Student: The target is the symmetrical bis(5'-nucleosyl)-tetraphosphatase from Phytoplasma, possibly one domain of it: MLLTKIRQIVENKLKNFPLRLSHSLRVYRTATKLARHYRKPSLPIQIAALFHDFTKNDSFEQQKPYLTKISIIKYQKTPAIFHALSAANFLKKELGINNKIILNAIKKHVWGDIKMNYCDKIVFLSDKIEPKRNYPQRKYFEKLAYLDIHQAIYEILKNNFDYFLKKNHPLPSNYQLILESLKKDIKKKIL

The starting design is a 65-residue minibinder: MIDLDLDDDGEITMEELIDFLDKYNEKDAKKILEEAIKKGKVPKEDQEYYRQQFKEAIKFIKELK

Predicted structure:
């Protein structure tokens, strides 16, 4: 009932946004496969994956009740994060899900964070490599994801870092610290 | 009465299993899982993982508010 209920809520919310809905379902299926591959708990990963973009098509005004003043000020130059924060807070406030593993995976899915657990990593990675993502390196990153999850996440974030610097697009101030944290995870090989 | 086989190839996906385990009480859900394994609905290499996810899902559901 819980997973079926979450899926029905997402389908109803996104019924007028079929591309967003299809993406969310592909992320969910990709995350389920990665969880199985790495023998990690599947249910929190599945819920976070389904819900990660719940508010992506909402206006700022629709998201604002689920954002703090501090977070709006902090991220005003990187607003791509807002849907991650508002989706997690919607799940907590409206659906009563207080599980930090789920909520943090949703919050961190846009560019990760300095500390990521198994759920954060799998949800982030699934969002970037799901089968209909349209960029040249997708198949390479997908292959790498099943060989070395930390290397895959690092190379995705490094590629995005280089791209956004080239375009003068703003990045969160801790982006390089996230990259350095993943270099440590690669050396330790612990998921 | 309880049917876990919802796909064309006769194998039960982890998605379907988790949905069914969420639906039933722990005793009936365990019976369903073991019947699916017995019928070959779960690949051999994944059977222990599916059993582990059953236990973790029950624990997770009990811990939710």
């Amino acid at each position: 009932m819980l997973l079926t209920k979450i899926r029905q809520i997402v389908e109803n919310k996104l019924k007028n946004f079929p591309l967003r809905l299809s993406h969310s379902l592909r992320v969910y299926r990709t995350a389920t496969k990665l969880a199985r591959h790495y023998r990690k708990p599947s249910l929190p990963i599945q819920i976070a994956a389904l819900f990660h973009d719940f508010t992506k098509n909402d206006s700022f005004e629709q998201q604002k009740p689920y954002l703090t003043k501090i977070s709006i000020i902090k991220y005003q130059k990187t607003p791509a994060i807002f849907h991650a924060l508002s989706a997690a807070n919607f799940l907590k406030k409206e659906l009563g899900i207080n599980n930090k593993i789920i909520l943090n995976a949703i919050k961190k899915h846009v560019w990760g964070d300095i500390k990521m657990n198994y759920c954060d990593k799998i949800v982030f990675l699934s969002d970037k490599i799901e089968p209909k993502r349209n960029y040249p390196q997708r198949k390479y990153f997908e292959k790498l994801a099943y060989l070395d999850i930390h290397q895959a996440i690092y190379e995705i974030l490094k590629n995005n870092f280089d791209y956004f610097l080239k375009k003068n697009h703003p990045l969160p101030s801790n982006y390089q610290l996230i990259l350095e944290s993943l270099k440590k995870d690669i050396k330790k090989k612990i998921l | 009465m309880i049917d876990l086989d919802l796909d064309d190839d006769g194998e039960i996906t982890m998605e379907e299993l988790i949905d069914f385990l969420d639906k039933y009480n722990e005793k009936d859900a365990k019976k369903i899982l073991e019947e699916a394994i017995k019928k070959g609905k779960v690949p051999k290499e994944d059977q222990e993982y599916y059993r582990q996810q059953f236990k973790e899902a029950i624990k997770f559901i009990k811990e939710l508010k």

How does it sit?

Tutor: Every structure and outcome here is a computed prediction, with no experiment behind it. On binder helix 1, Glu15 rests against target Tyr28 and Ile18 against target Leu3 and Leu43. Binder Asp19 hydrogen-bonds to target Thr4, and Asp22 to the target's N-terminal backbone.

On binder helix 3, Asp46 forms a salt bridge with target Arg39. Tyr49 hydrogen-bonds to the target backbone at Ala35 and Lys40, and binder Gln53 does so at Ser42. Binder Phe60 covers a largely hydrophobic patch around target Leu43 and Ile102.

Student: What happens with the binder replacements E15Q, Y49T and Q53Y?

Tutor: This variant scores below the start, which stays. No reliable binding arrangement emerges. Threonine may be too short to reach the target backbone as Tyr49 did, but any of the replacements could be responsible.

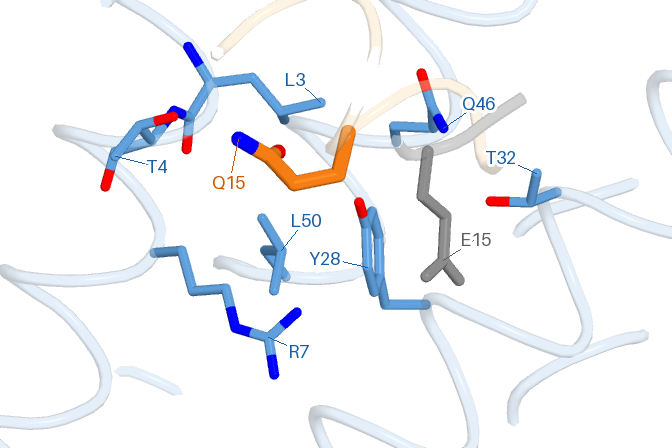
E15Q overlaid on the earlier pose near target Arg7 and Tyr28, with the old side chain gray, the new one orange and target residues blue. These views use one predicted model apiece and draw its polar contacts as dashes; the text goes by what most predictions agree on, which may be fewer bonds.

Student: And Q53D alone?

Tutor: It scores far above the start and becomes the best design so far. Binder Gln53 touched target Pro41 and bonded to the Ser42 backbone. Aspartate gives up the proline contact but hydrogen-bonds to both the backbone and side chain of that serine, suggesting that a short carboxylate fits closely. Elsewhere, binder Glu15 gains a salt bridge with target Arg7.

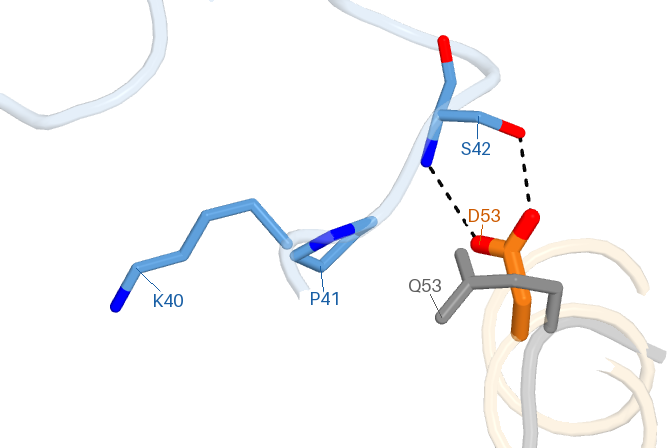
Q53D beside target Lys40, Pro41 and Ser42.

Student: What about D53W?

Tutor: That falls far below the best design so far, and its placement is uncertain. The bulky indole probably crowds target Ser42 and cannot accept hydrogen bonds as aspartate does.

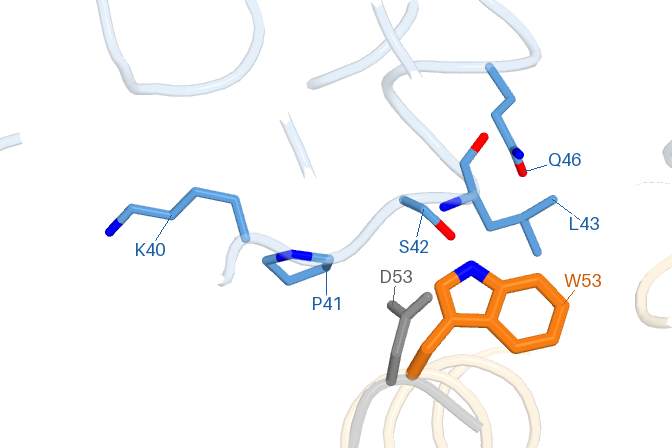
D53W overlaid on the earlier pose near target Pro41, Ser42 and Leu43.

Student: How does I18Y fare on helix 1?

Tutor: It scores about level, so Ile18 stays. Tyrosine keeps the contacts with target Leu3 and Leu43 and adds a hydrogen bond to Ser42, while binder Glu15 loses touch with target Leu3. There seems to be room for a ring, without a clear benefit.

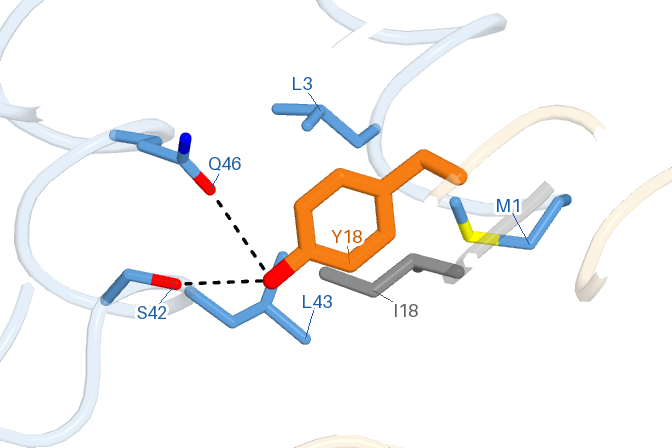
I18Y with target Leu3, Ser42 and Leu43.

Student: Suppose Y50H, D53A and I61L come together.

Tutor: They score far below the best design so far and are dropped. Binder Tyr50 had leaned on target Arg36, and Ile61 on target Leu43, but the variant cannot be placed with confidence. Alanine cannot make aspartate's side-chain bonds to target Ser42, a plausible cause that is not isolated here.

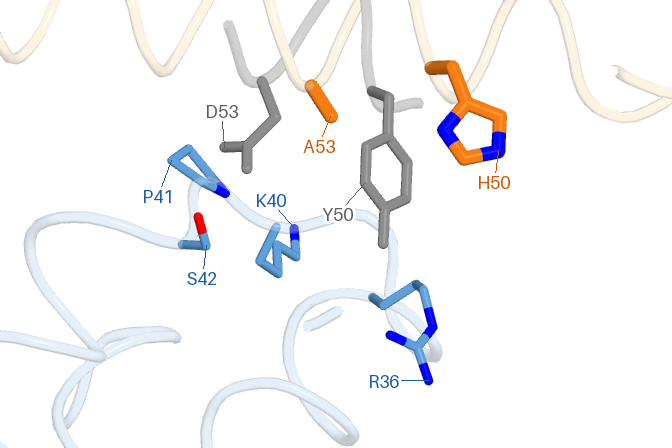
D53A and Y50H overlaid on the earlier pose near target Arg36 and Ser42.

Student: What do D46G and L64T do?

Tutor: The pair lands far below the best design so far, with no dependable pose. Binder Leu64 only grazed target Leu2 and Asn99, whereas Asp46 lay against target Arg36 and paired with Arg39. Glycine removes that charge and can loosen a helix, making it the likelier culprit.

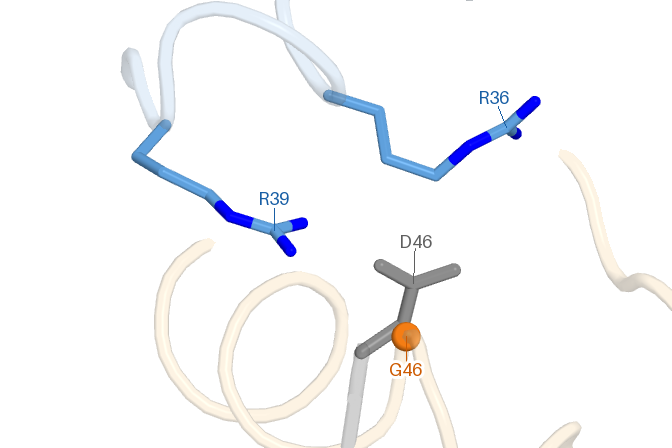
D46G overlaid on the earlier pose beside target Arg36 and Arg39.

Student: And M14I, I18F and D53Q?

Tutor: This variant scores below the best design so far and is set aside. Binder Ile14 only brushes the target, as methionine did, while Phe18 keeps the leucine contacts and adds target Gln46. Binder Gln53 bonds to the backbone of target Ser42 but misses its side chain, and the salt bridge to target Arg7 disappears. Undoing Q53D may therefore explain the decline.

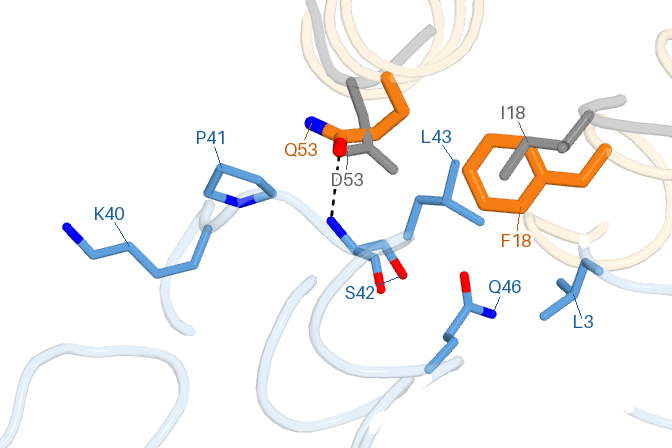
I18F and D53Q with target Leu3, Ser42, Leu43 and Gln46.

Student: What about F60V?

Tutor: The score is roughly unchanged, and Phe60 stays. The ring touched target Leu43, Pro44, Asn99 and Ile102; valine reaches only Leu43 and Pro44, and the bridge to target Arg7 is lost. However, binder Glu63 now bonds to target Asn99 and binder Leu64 meets target Ile97, which may compensate.

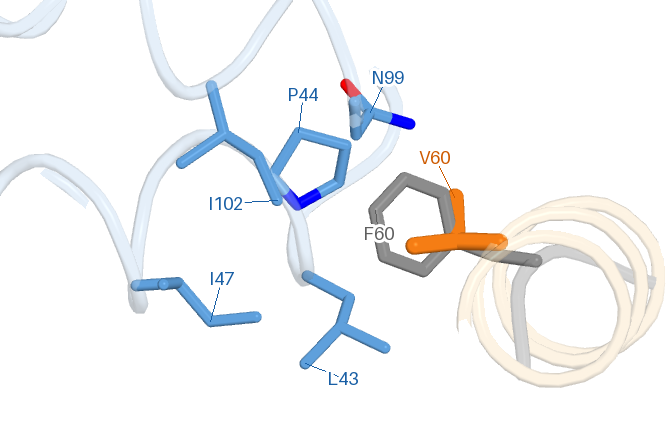
F60V facing target Leu43, Pro44, Asn99 and Ile102.

Student: How do I18M, Y49W and D53N fare?

Tutor: Far below the best design so far, with no trustworthy pose to inspect. Tryptophan lacks the tyrosine hydroxyl that presumably bonded to the backbone of target Lys40, and asparagine removes the charge beside target Ser42. Either could matter, as could a flexible methionine against the target leucines.

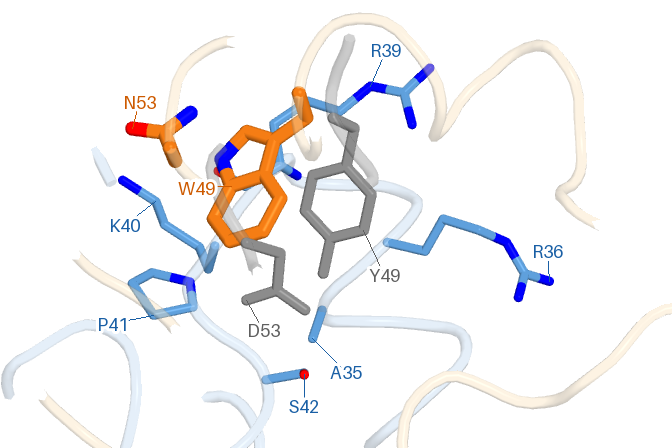
Y49W and D53N overlaid on the earlier pose near target Arg39, Lys40 and Ser42.

Student: And D46Y by itself?

Tutor: It scores far below the best design so far, and the binder's position becomes uncertain. Neutral tyrosine cannot form the salt bridge with target Arg39. Together with the glycine variant, this suggests that the arginine-rich site prefers an acid.

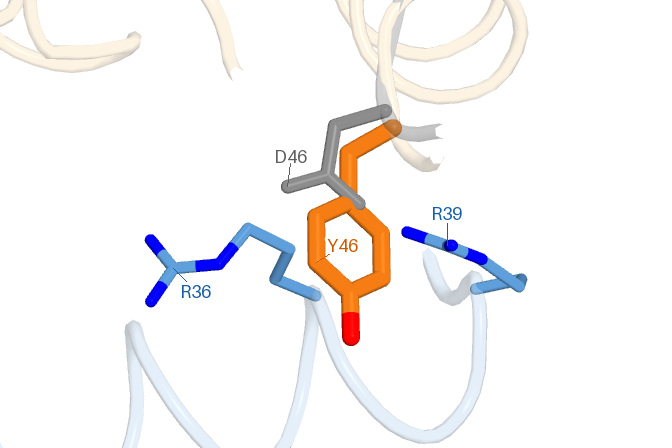
D46Y overlaid on the earlier pose beside target Arg36 and Arg39.

Student: What does A57V do on helix 3?

Tutor: It puts the variant far below the best design so far, without a reliable placement. Alanine only skimmed target Leu43, so its contacts don't explain the drop. Branched valine might crowd the interface or suit the helix less well.

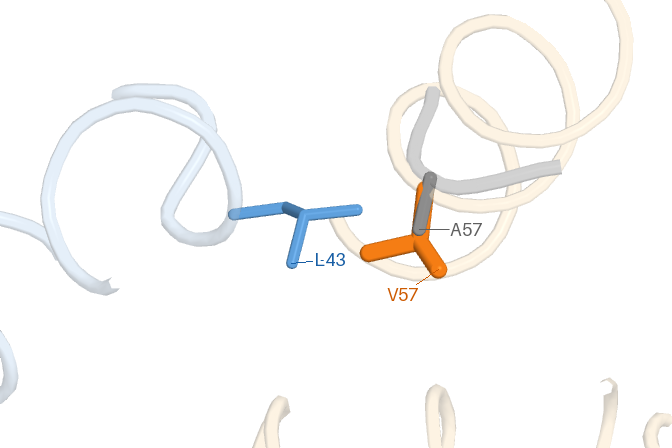
A57V overlaid on the earlier pose next to target Leu43.

Student: What about T13L, I18Y and F60L?

Tutor: Together they score above the best design so far and are carried forward. Binder loop position 13 has no lasting target contact before or after, and Tyr18 and Leu60 touch the same residues as their predecessors. The differences lie elsewhere: binder Asp9 and Glu11 gain salt bridges with target Lys33 and Arg36, respectively, while the bridge to target Arg7 goes. The loop may sit better, but no single replacement can take the credit.

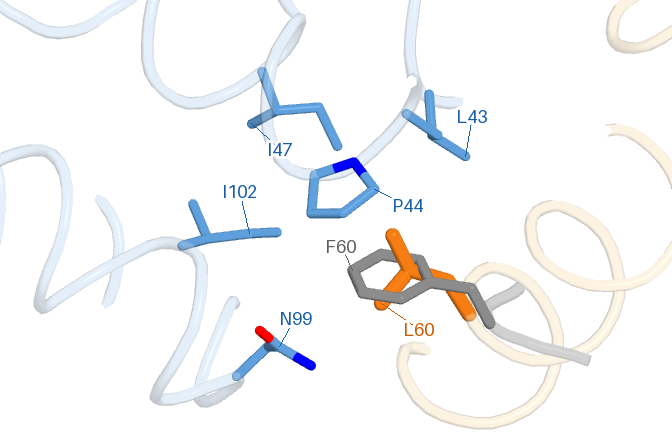
F60L with target Leu43, Pro44, Asn99 and Ile102.

Student: And E16T, L60F and L64Q?

Tutor: That combination scores below the best design so far and is not kept. Binder position 16 still makes no stable contact, and Phe60 misses target Pro44. Binder Leu64 rested on target Ile97, which polar glutamine only grazes, and binder Glu63 loses its bond to target Asn99. Looser packing here may outweigh the regained bridge to target Arg7.

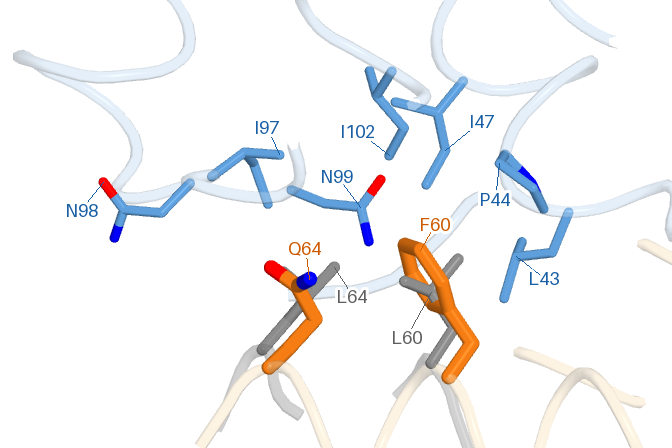
L60F and L64Q near target Leu43, Pro44, Ile97 and Asn99.

Student: What happens with D8E and E63S?

Tutor: The variant scores above the best design so far and takes its place. In the binder loop, Asp8 had no steady partner, but the longer glutamate forms a salt bridge with target Arg29. Binder Asp7 takes over from Glu11 in pairing with target Arg36, and binder Glu15 pairs with target Arg7 again. Binder Ser63 gives up the hydrogen bond to target Asn99. The added charge pairing plausibly drives the gain, though neither replacement appears alone.

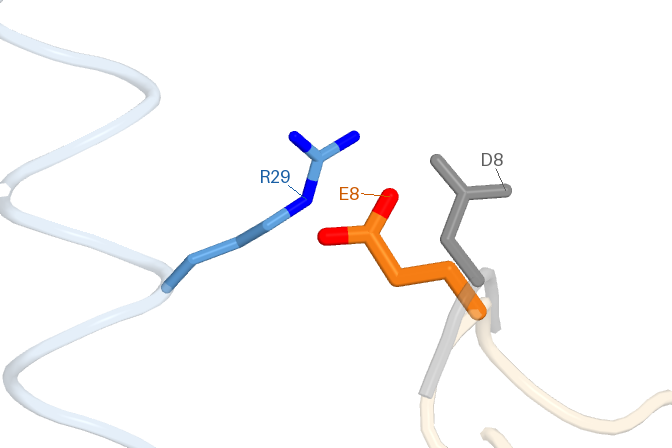
D8E beside target Arg29.

Student: How about E11V, M14P and I32F?

Tutor: They score below the best design so far, which stands. Binder Val11 still touches target Arg36, Pro14 newly meets target Thr32, and position 32 on binder helix 2 remains without a steady contact. Binder Asp9 gains a bridge to target Arg36, and Glu15 a bond to target Tyr28. But binder Glu8 loses target Arg29, and binder Tyr50 loses a hydrogen bond to target Arg36, perhaps because the loop shifts.

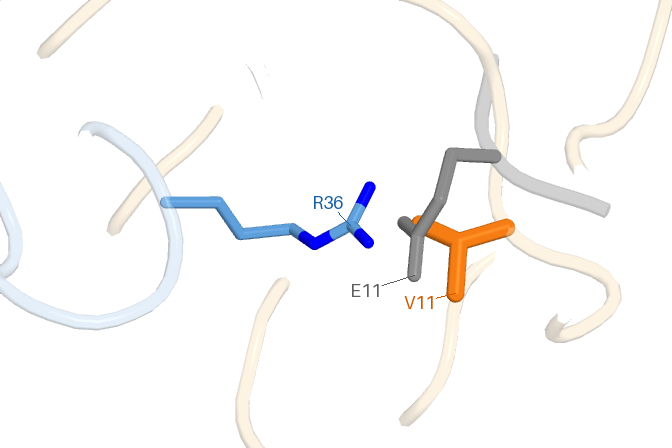
E11V beside target Arg36.

Student: Which design is best overall?

Tutor: The one carrying D8E, T13L, I18Y, Q53D, F60L and E63S, which scores far above the start and has a confidently predicted interface: MIDLDLDEDGEILMEELYDFLDKYNEKDAKKILEEAIKKGKVPKEDQEYYRQDFKEAIKLIKSLK

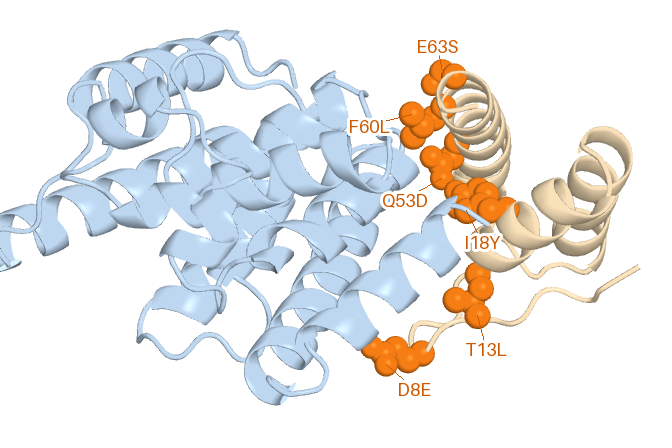
The whole final complex, with the target pale blue, the binder pale orange and side chains that differ from the start as orange spheres.

Student: So what does this target want from a binder?

Tutor: The predictions favor acidic side chains beside a hydrophobic contact patch. The clearest cases are binder Asp53 at target Ser42 and binder Asp46 at target Arg39, with binder Tyr49 reaching the target backbone between them. Acids at binder positions 7, 8, 9 and 15 complement target Arg36, Arg29, Lys33 and Arg7, though their contributions are not isolated.

Around target Leu43, the predictions accept isoleucine or tyrosine at binder position 18, and phenylalanine, valine or leucine at 60. They favor keeping alanine at 57 over even the modestly larger valine, and argue against a bulky ring at 53 or losing the acid at 46 or 53.